Reshaping a minibinder against a Streptomycetaceae carrier domain

A serine flanked by an aspartate and a leucine, the motif where carrier domains typically bear their phosphopantetheine arm, marked the site studied here. The target was a carrier domain-containing protein from Streptomycetaceae, possibly a single domain of it, and the binder was a helical miniprotein of 88 residues.

Target sequence: MDTPTLEGEIREFVLATVIDEMSLLTSRDGITDESPVTVEGLELDSLSLIELTLRLESRFGVEIPDADIEPLASLNLGQLVAEVARRGAKA

Starting binder: MTLSDRLILVLSLIREAEPEIAADPARRARQDRLLAAVLAGRAGRKDRTGFEAILDRYIDEFAAARRRGEPIDPDAVLDMGEELARLP

A model of the two together, with the target as the first chain:
Amino acid sequence: MDTPTLEGEIREFVLATVIDEMSLLTSRDGITDESPVTVEGLELDSLSLIELTLRLESRFGVEIPDADIEPLASLNLGQLVAEVARRGAKA
Amino acid sequence: MTLSDRLILVLSLIREAEPEIAADPARRARQDRLLAAVLAGRAGRKDRTGFEAILDRYIDEFAAARRRGEPIDPDAVLDMGEELARLP
Repeated sequence: MDTPTLEGEIREFVLATVIDEMSLLTSRDGITDESPVTVEGLELDSLSLIELTLRLESRFGVEIPDADIEPLASLNLGQLVAEVARRGAKA
Repeated sequence: MTLSDRLILVLSLIREAEPEIAADPARRARQDRLLAAVLAGRAGRKDRTGFEAILDRYIDEFAAARRRGEPIDPDAVLDMGEELARLP
């Protein structure tokens, strides 16, 4: 059994949430760390991004103030994962 | 259930109803008020108990409708927002 990395766990959670909970994507085919968080990537919008941040806070114990949510929309997947980890996410 | 859990459920309900809300300009205006009320709840409302009670009632109603095989009613989702907005 492999021990997942923190960023790996965050990445898997984001993708599972977007696919399984939000149905914004049907599969992860073509998705890389360079995929935008919003259009032509994970397809998050302002509503779903707020929902995702609440889920990330709950799952990983991070704090993402309301003022910091909108800037996340300009990131790609890899940057989002790194930012969540930087804020002190715990597995 | 935590407040965060309740807010996640509410946001998911809004997302499920979003196609029908987006198709109707009157519903879109009401959605803005619903989202504002939800975010105000995240920031902390004076009447937190009342806020959570409204959320729980609507969450229970939607869960019951789902068990009966009924679709989420977009107007009920928006009505929840109006009730939340009236709290202090």

Every structure and outcome below came from computer prediction, and none was checked in the laboratory. Each candidate was made from the template, meaning the best design up to that point, and was compared with it.

The target offered a hydrophobic patch of Leu47, Ile50 and Leu54, bordered by Asp45, Glu51, Glu57, Asp66 and the basic Arg55. In the starting model, the binder covered this patch with Ile8, Leu11 and Ile14 from helix 1 and Leu35 and Leu39 from helix 2. Binder Arg15 paired with target Glu51, and binder Arg42 with target Glu57 and Asp66.

The first candidate, S12N+R42Y, was strongly disfavored by the calculation. Binder Ser12, in helix 1, had only grazed target Glu51, whereas Arg42 had supplemented its salt bridges by resting on target Leu54 and hydrogen bonding to the backbone of Ile64. The altered binder could not be placed reliably, so there were no new contacts to read, and neither substitution could be blamed alone.

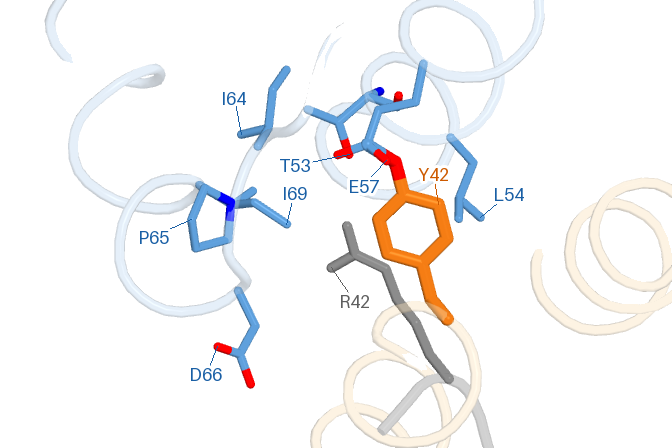
R42Y is shown with the old side chain in gray, the new one in orange, and target residues including Leu54, Glu57 and Asp66 in blue. Each close-up shows one of several predicted models, with close polar atoms joined by dashes; some don't hold up in repeat predictions, and the text doesn't count them.

I8L+I14M+R42M was predicted to be severely damaging. In the template, binder Ile8 lay against target Leu54 and Arg55, and binder Ile14 against target Leu47. Their replacements stayed hydrophobic but changed shape, while methionine at position 42 kept a long chain without the charge. No trustworthy model of the complex emerged, leaving the cause unresolved.

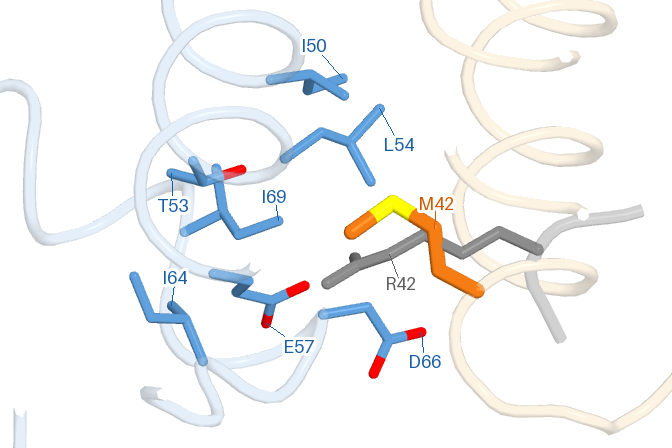
R42M is shown among target residues including Ile50, Leu54, Glu57 and Asp66.

For L7I+I14F+R42V, the calculation was again heavily unfavorable. On helix 1, Ile7 settled onto target Leu54, which the original leucine had only brushed, and Phe14 kept the contact with target Leu47, now joined by binder Leu11. The short Val42 held none of the arginine's partners. That gap may have mattered, though the bulk of phenylalanine or the branching of isoleucine could also have contributed.

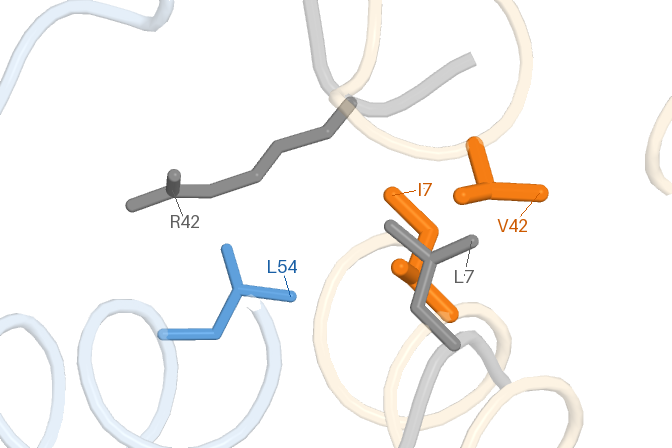
R42V and L7I are shown with target Leu54, the old binder overlaid on the new pose.

The single substitution Q31L, in helix 2, was favored by the calculation and became the template. Neither glutamine nor leucine made lasting contact with the target, and binder Arg15 lost its hydrogen bond to the backbone of target Glu21, so the contacts did not explain the gain. Leucine suits helices and may have steadied the binder's own packing.

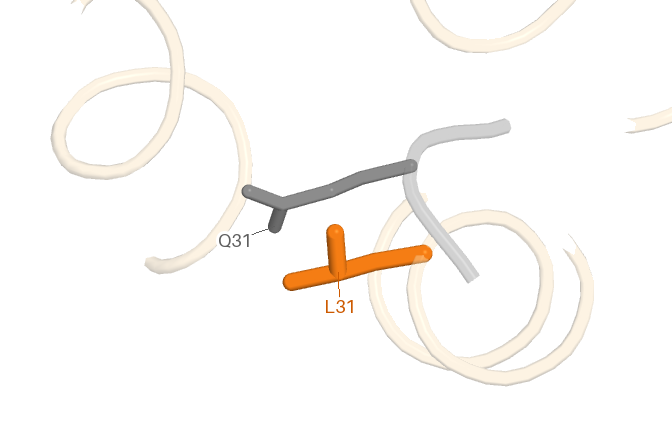
Q31L is shown with no target residue near enough to be drawn.

E16P+E18R, both in helix 1, was predicted to be advantageous and was carried forward. Binder Glu18 had touched target Leu47 while sitting close to the like charge of Asp45. Arginine kept the leucine contact and formed a salt bridge with that aspartate. Position 16 stayed clear of the target. Elsewhere, binder Leu7 and Leu35 picked up target Leu54 and Ser46, respectively, and Arg15 recovered its backbone hydrogen bond, while binder Leu11 let go of target Ile50 and binder Ile14 of target Leu47. Turning repulsion into attraction was the likeliest explanation, although the proline's share was not tested separately.

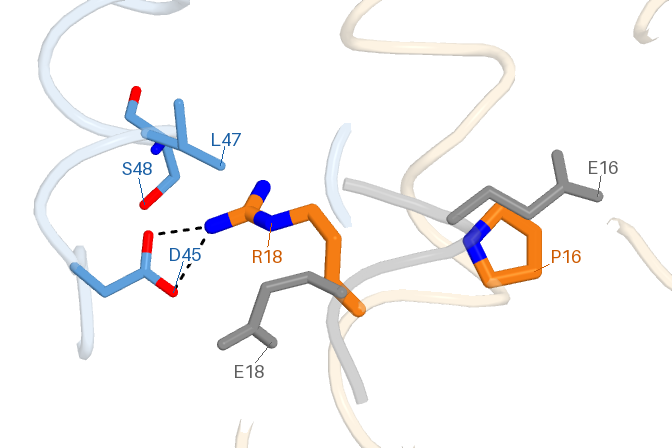
E18R and E16P are shown with target Asp45, Leu47 and Ser48.

The calculation disfavored the next candidate, I8R+L9I+I14M. Binder Arg8 still lay on target Leu54 and Arg55, Ile9 stayed off the interface, and Met14 only skimmed target Leu47. Binder Leu31 gained a contact with that leucine, but Leu7 and Arg42 both came away from target Leu54, and Arg42 also left target Ile69. A long, charged chain at position 8 may have unsettled the hydrophobic packing around it.

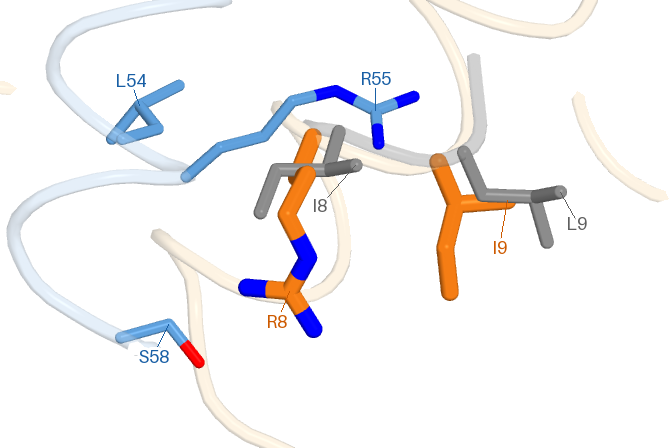
I8R and L9I are shown beside target Leu54, Arg55 and Ser58.

T2S was predicted to be tolerated, with essentially no change, and the template was retained. This loop position near the binder's amino terminus had no stable partner on the target as either threonine or serine, consistent with the loss of a methyl group mattering little.

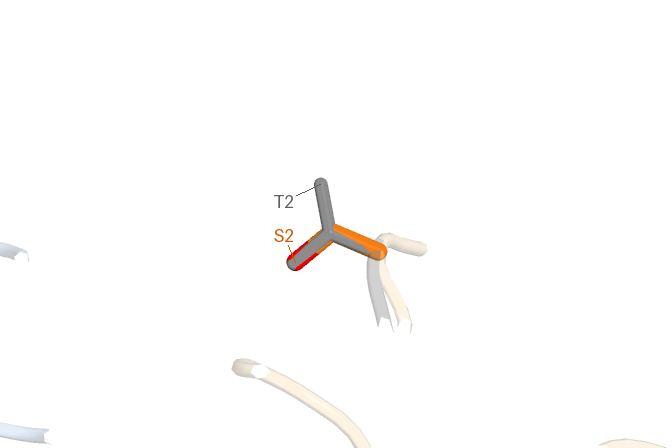
T2S is shown on the binder, with the target too distant to appear.

S4D+E82D likewise came out neutral in the calculation and was not adopted. In helix 1, Asp4 leaned on target Leu54 more than serine had, but brought its negative charge near target Glu57. Binder Leu11 gained contact with target Leu47, and binder Val38 with target Ile50, while position 82 in helix 4 remained outside the interface. The added packing and the repulsion may have cancelled out.

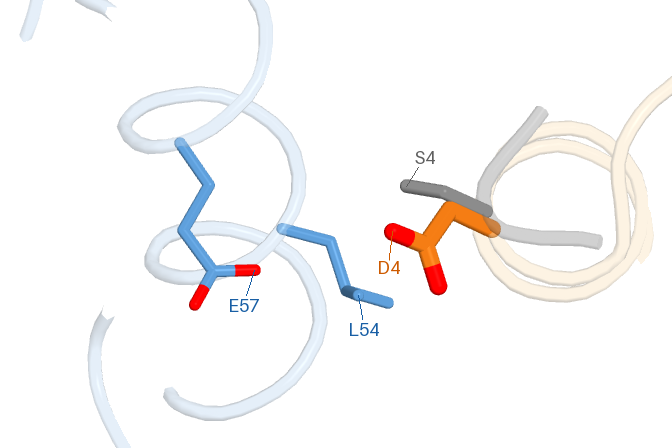
S4D is shown next to target Leu54 and Glu57.

S4Y+I8D+L35M was predicted to be highly damaging. Binder Tyr4 rested on target Leu54, and Met35 preserved the leucine's contacts with target Ser46 and Leu47. Asp8 formed a salt bridge with target Arg55, but gave up the isoleucine's packing and approached the like charge of target Glu51. Binder Leu7 also lost target Leu54, and binder Arg18 switched its salt bridge from target Asp45 to Glu51. Candidates with either charge at position 8 had now fared poorly, suggesting that hydrophobic cover there was worth more than an ion pair, though neither substitution came alone.

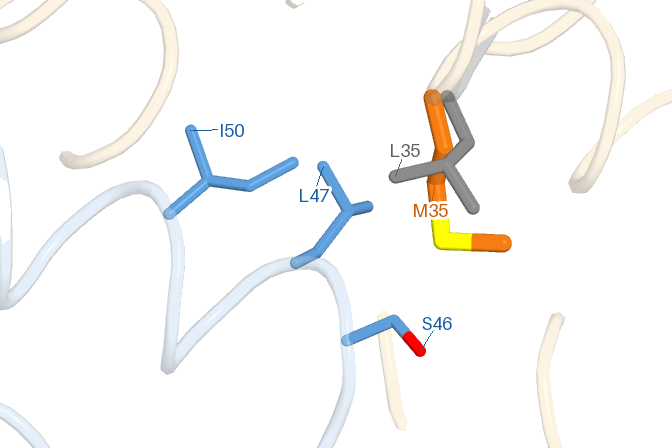
L35M is shown against target Ser46, Leu47 and Ile50.

The pair S12Y+L39H was disfavored by the calculation. Binder Tyr12, despite its size, made only the same glancing contact with target Glu51 and Arg55 as serine. His39 stayed on target Ile50 and added packing and a hydrogen bond with Asp66, and binder Val38 also reached target Ile50. The richer contacts did not account for the setback. One possibility was that taking a polar ring out of water cost more than its hydrogen bond repaid.

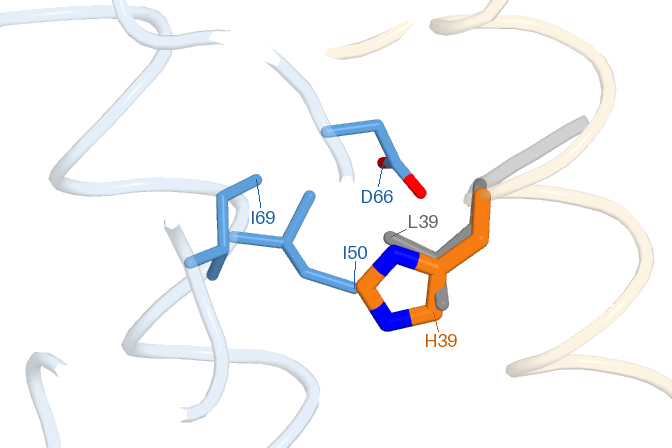
L39H is shown with target Ile50, Asp66 and Ile69.

With R18L+L35W+L39H, the predicted damage was large. Binder Leu18 still touched target Leu47 but could not pair with Asp45. Trp35 spread beyond target Ser46 and Leu47 onto Ile50, while binder His39 left that isoleucine and lay against target Asp66. The missing salt bridge, crowding by tryptophan and the polar histidine were all plausible contributors.

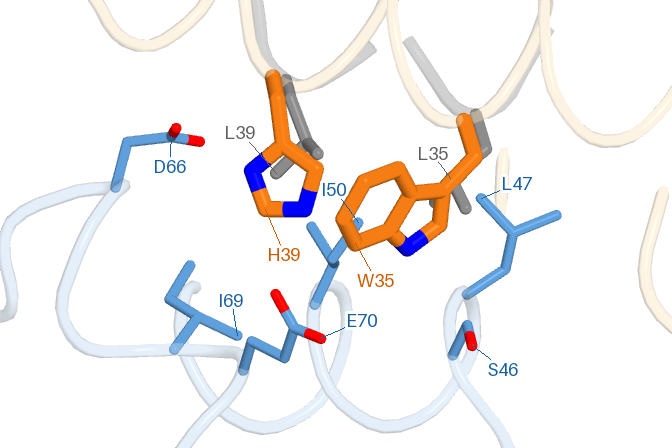
L35W and L39H are shown with target residues including Ser46, Leu47, Ile50 and Asp66.

The calculation favored T2S+I14S+L34Y, which became the new template. In helix 2, Leu34 had scarcely reached target Leu47, and the larger tyrosine ring now lay against it. Binder positions 2 and 14 had no persistent target contact before or after. Binder Arg18 traded target Asp45 for Glu51, and Arg45, in a binder loop, gained a salt bridge to target Asp66. Since T2S alone had been neutral, the benefit probably came from the tyrosine, from Ser14, or from the two together.

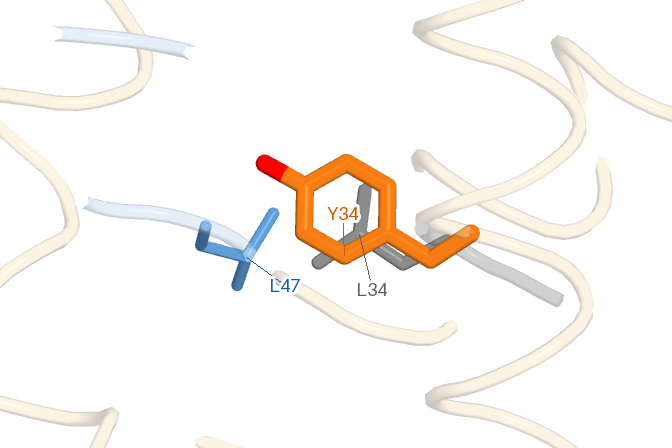
L34Y is shown alongside target Leu47.

L7Y on its own was sharply disfavored by the calculation. Tyrosine contacted target Leu54 as leucine had, while binder Leu31 gained target Leu47 and binder Arg45 lost its bridge to target Asp66. These modest shifts hardly explained so large an effect, but the responsible substitution was unambiguous. A bulky ring with a polar tip may have fitted poorly in a space suited to leucine.

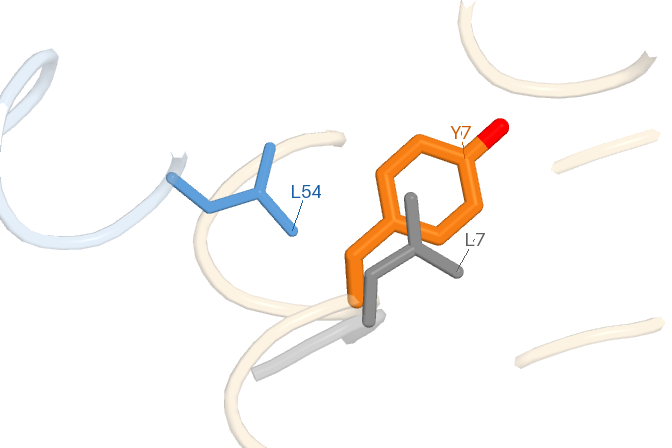
L7Y is shown beside target Leu54.

S12Q+R18F+R42W was predicted to be very damaging. It removed the salt bridge from binder Arg18 to target Glu51 and that from binder Arg42 to target Glu57, putting large aromatic groups near the acidic border, and it lengthened the side chain at the marginal position 12. The binder found no dependable placement, so the effects of charge and bulk could not be separated.

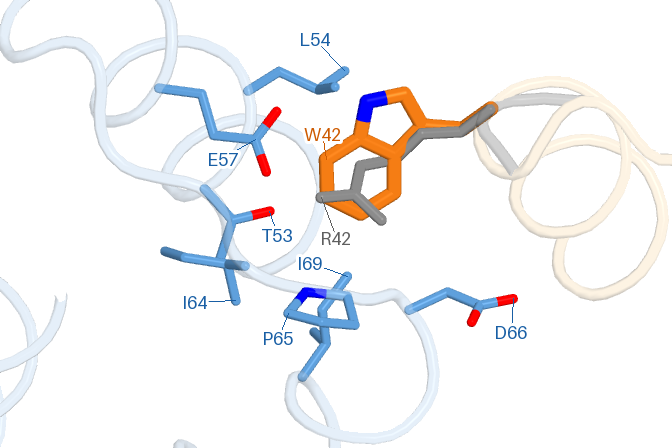
R42W is shown among target residues including Leu54, Glu57, Ile64 and Ile69.

R15K+L39R+R45K was disfavored in the calculation. Binder Lys15 kept the contact with target Met22 and the salt bridge with Glu51, but lost the hydrogen bond to the Glu21 backbone. Arg39 retained the leucine's packing on target Ile50 and Asp66 and added salt bridges to Asp66 and Glu70, whereas binder Lys45 no longer held that aspartate. Binder Arg42 gained a hydrogen bond to target Thr53. Lysine matches arginine's charge but lacks its broad hydrogen-bonding head, which may have mattered, as may placing a charge over target Ile50.

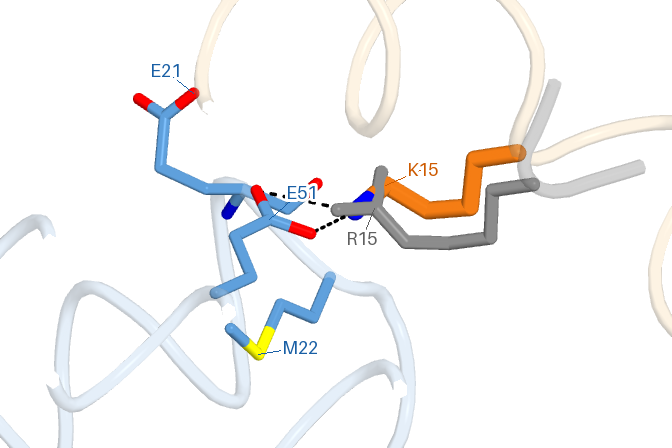
R15K is shown with target Glu21, Met22 and Glu51.

K46L was predicted to be tolerated but brought no clear gain, so the template stood. Neither side chain at this binder loop position engaged the target. Binder Leu35 shifted from target Leu47 to Ile50, apparently an even exchange of hydrophobic contacts.

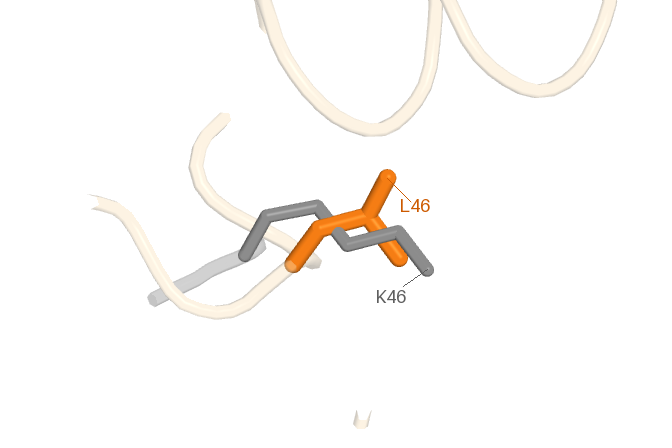
K46L is shown without target residues, none being close enough to draw.

V10I+R42L+K46L was predicted to be advantageous and was kept. Binder position 10, in helix 1, and position 46 remained off the interface. Arg42 had lain on target Leu54 and Ile69 and bonded to Glu57 and the Ile64 backbone, yet Leu42 only lightly touched target Ile50, Leu54, Asp66 and Ile69. Binder Arg18 returned from target Glu51 to Asp45 and gained a hydrogen bond to Ser48, while binder Leu39 left target Asp66. The contacts at the substituted positions did not explain the gain. With K46L neutral alone, V10I or R42L may have helped the helices seat better. The arginine at position 42 was evidently dispensable in this setting, a reason not to pin the earlier setbacks on its loss alone.

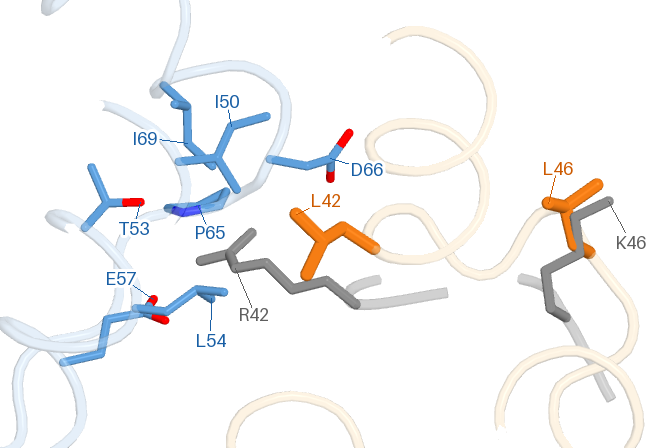
R42L and K46L are shown with target residues including Ile50, Leu54, Asp66 and Ile69.

This candidate was the best overall, strongly favored over the starting design, and its interface was modelled with confidence. It carried T2S+V10I+I14S+E16P+E18R+Q31L+L34Y+R42L+K46L.

Final binder: MSLSDRLILILSLSRPARPEIAADPARRARLDRYLAAVLAGLAGRLDRTGFEAILDRYIDEFAAARRRGEPIDPDAVLDMGEELARLP

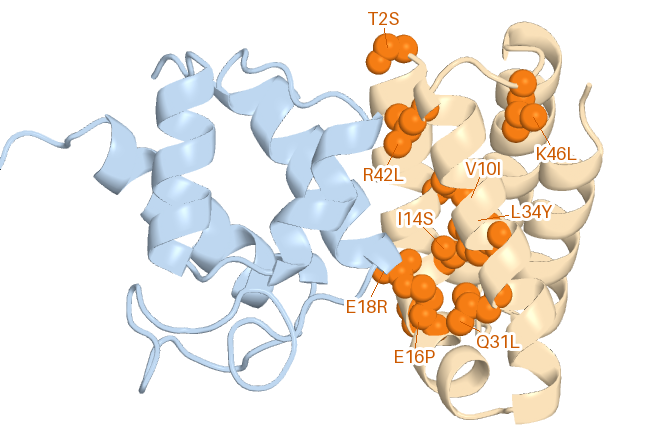
The whole final complex is shown with the target in pale blue, the binder in pale orange, and side chains that differ from the start as orange spheres.

Against this target, the predictions favored a binder that covered the hydrophobic patch with mostly aliphatic side chains of moderate size. Binder Leu7 and Ile8 covered target Leu54, binder Val38 and Leu39 covered target Ile50, and binder Leu11 and Leu35 met target Leu47, where the ring of binder Tyr34 also found room. At the acidic border they favored arginines that combined packing, charge pairing and hydrogen bonding: binder Arg15 with target Met22, Glu51 and the Glu21 backbone, and binder Arg18 with target Leu47, Asp45 and Ser48. Leucine was also preferred to glutamine at binder position 31, even without a steady target contact.

The clearest thing to avoid, by these predictions, was tyrosine at binder position 7. Less certain warnings, drawn from combined substitutions, applied to a charge at position 8, larger residues at 12, 14 or 35, a polar or charged residue at 39, and replacement of the arginines at 15 and 18. At position 42, leucine appeared in the best design, whereas tyrosine, tryptophan, methionine and valine appeared only in strongly disfavored ones. Throughout, the predictions did not reward candidates that gained a salt bridge or hydrogen bond by giving up the aliphatic side chain at binder position 8 or 39.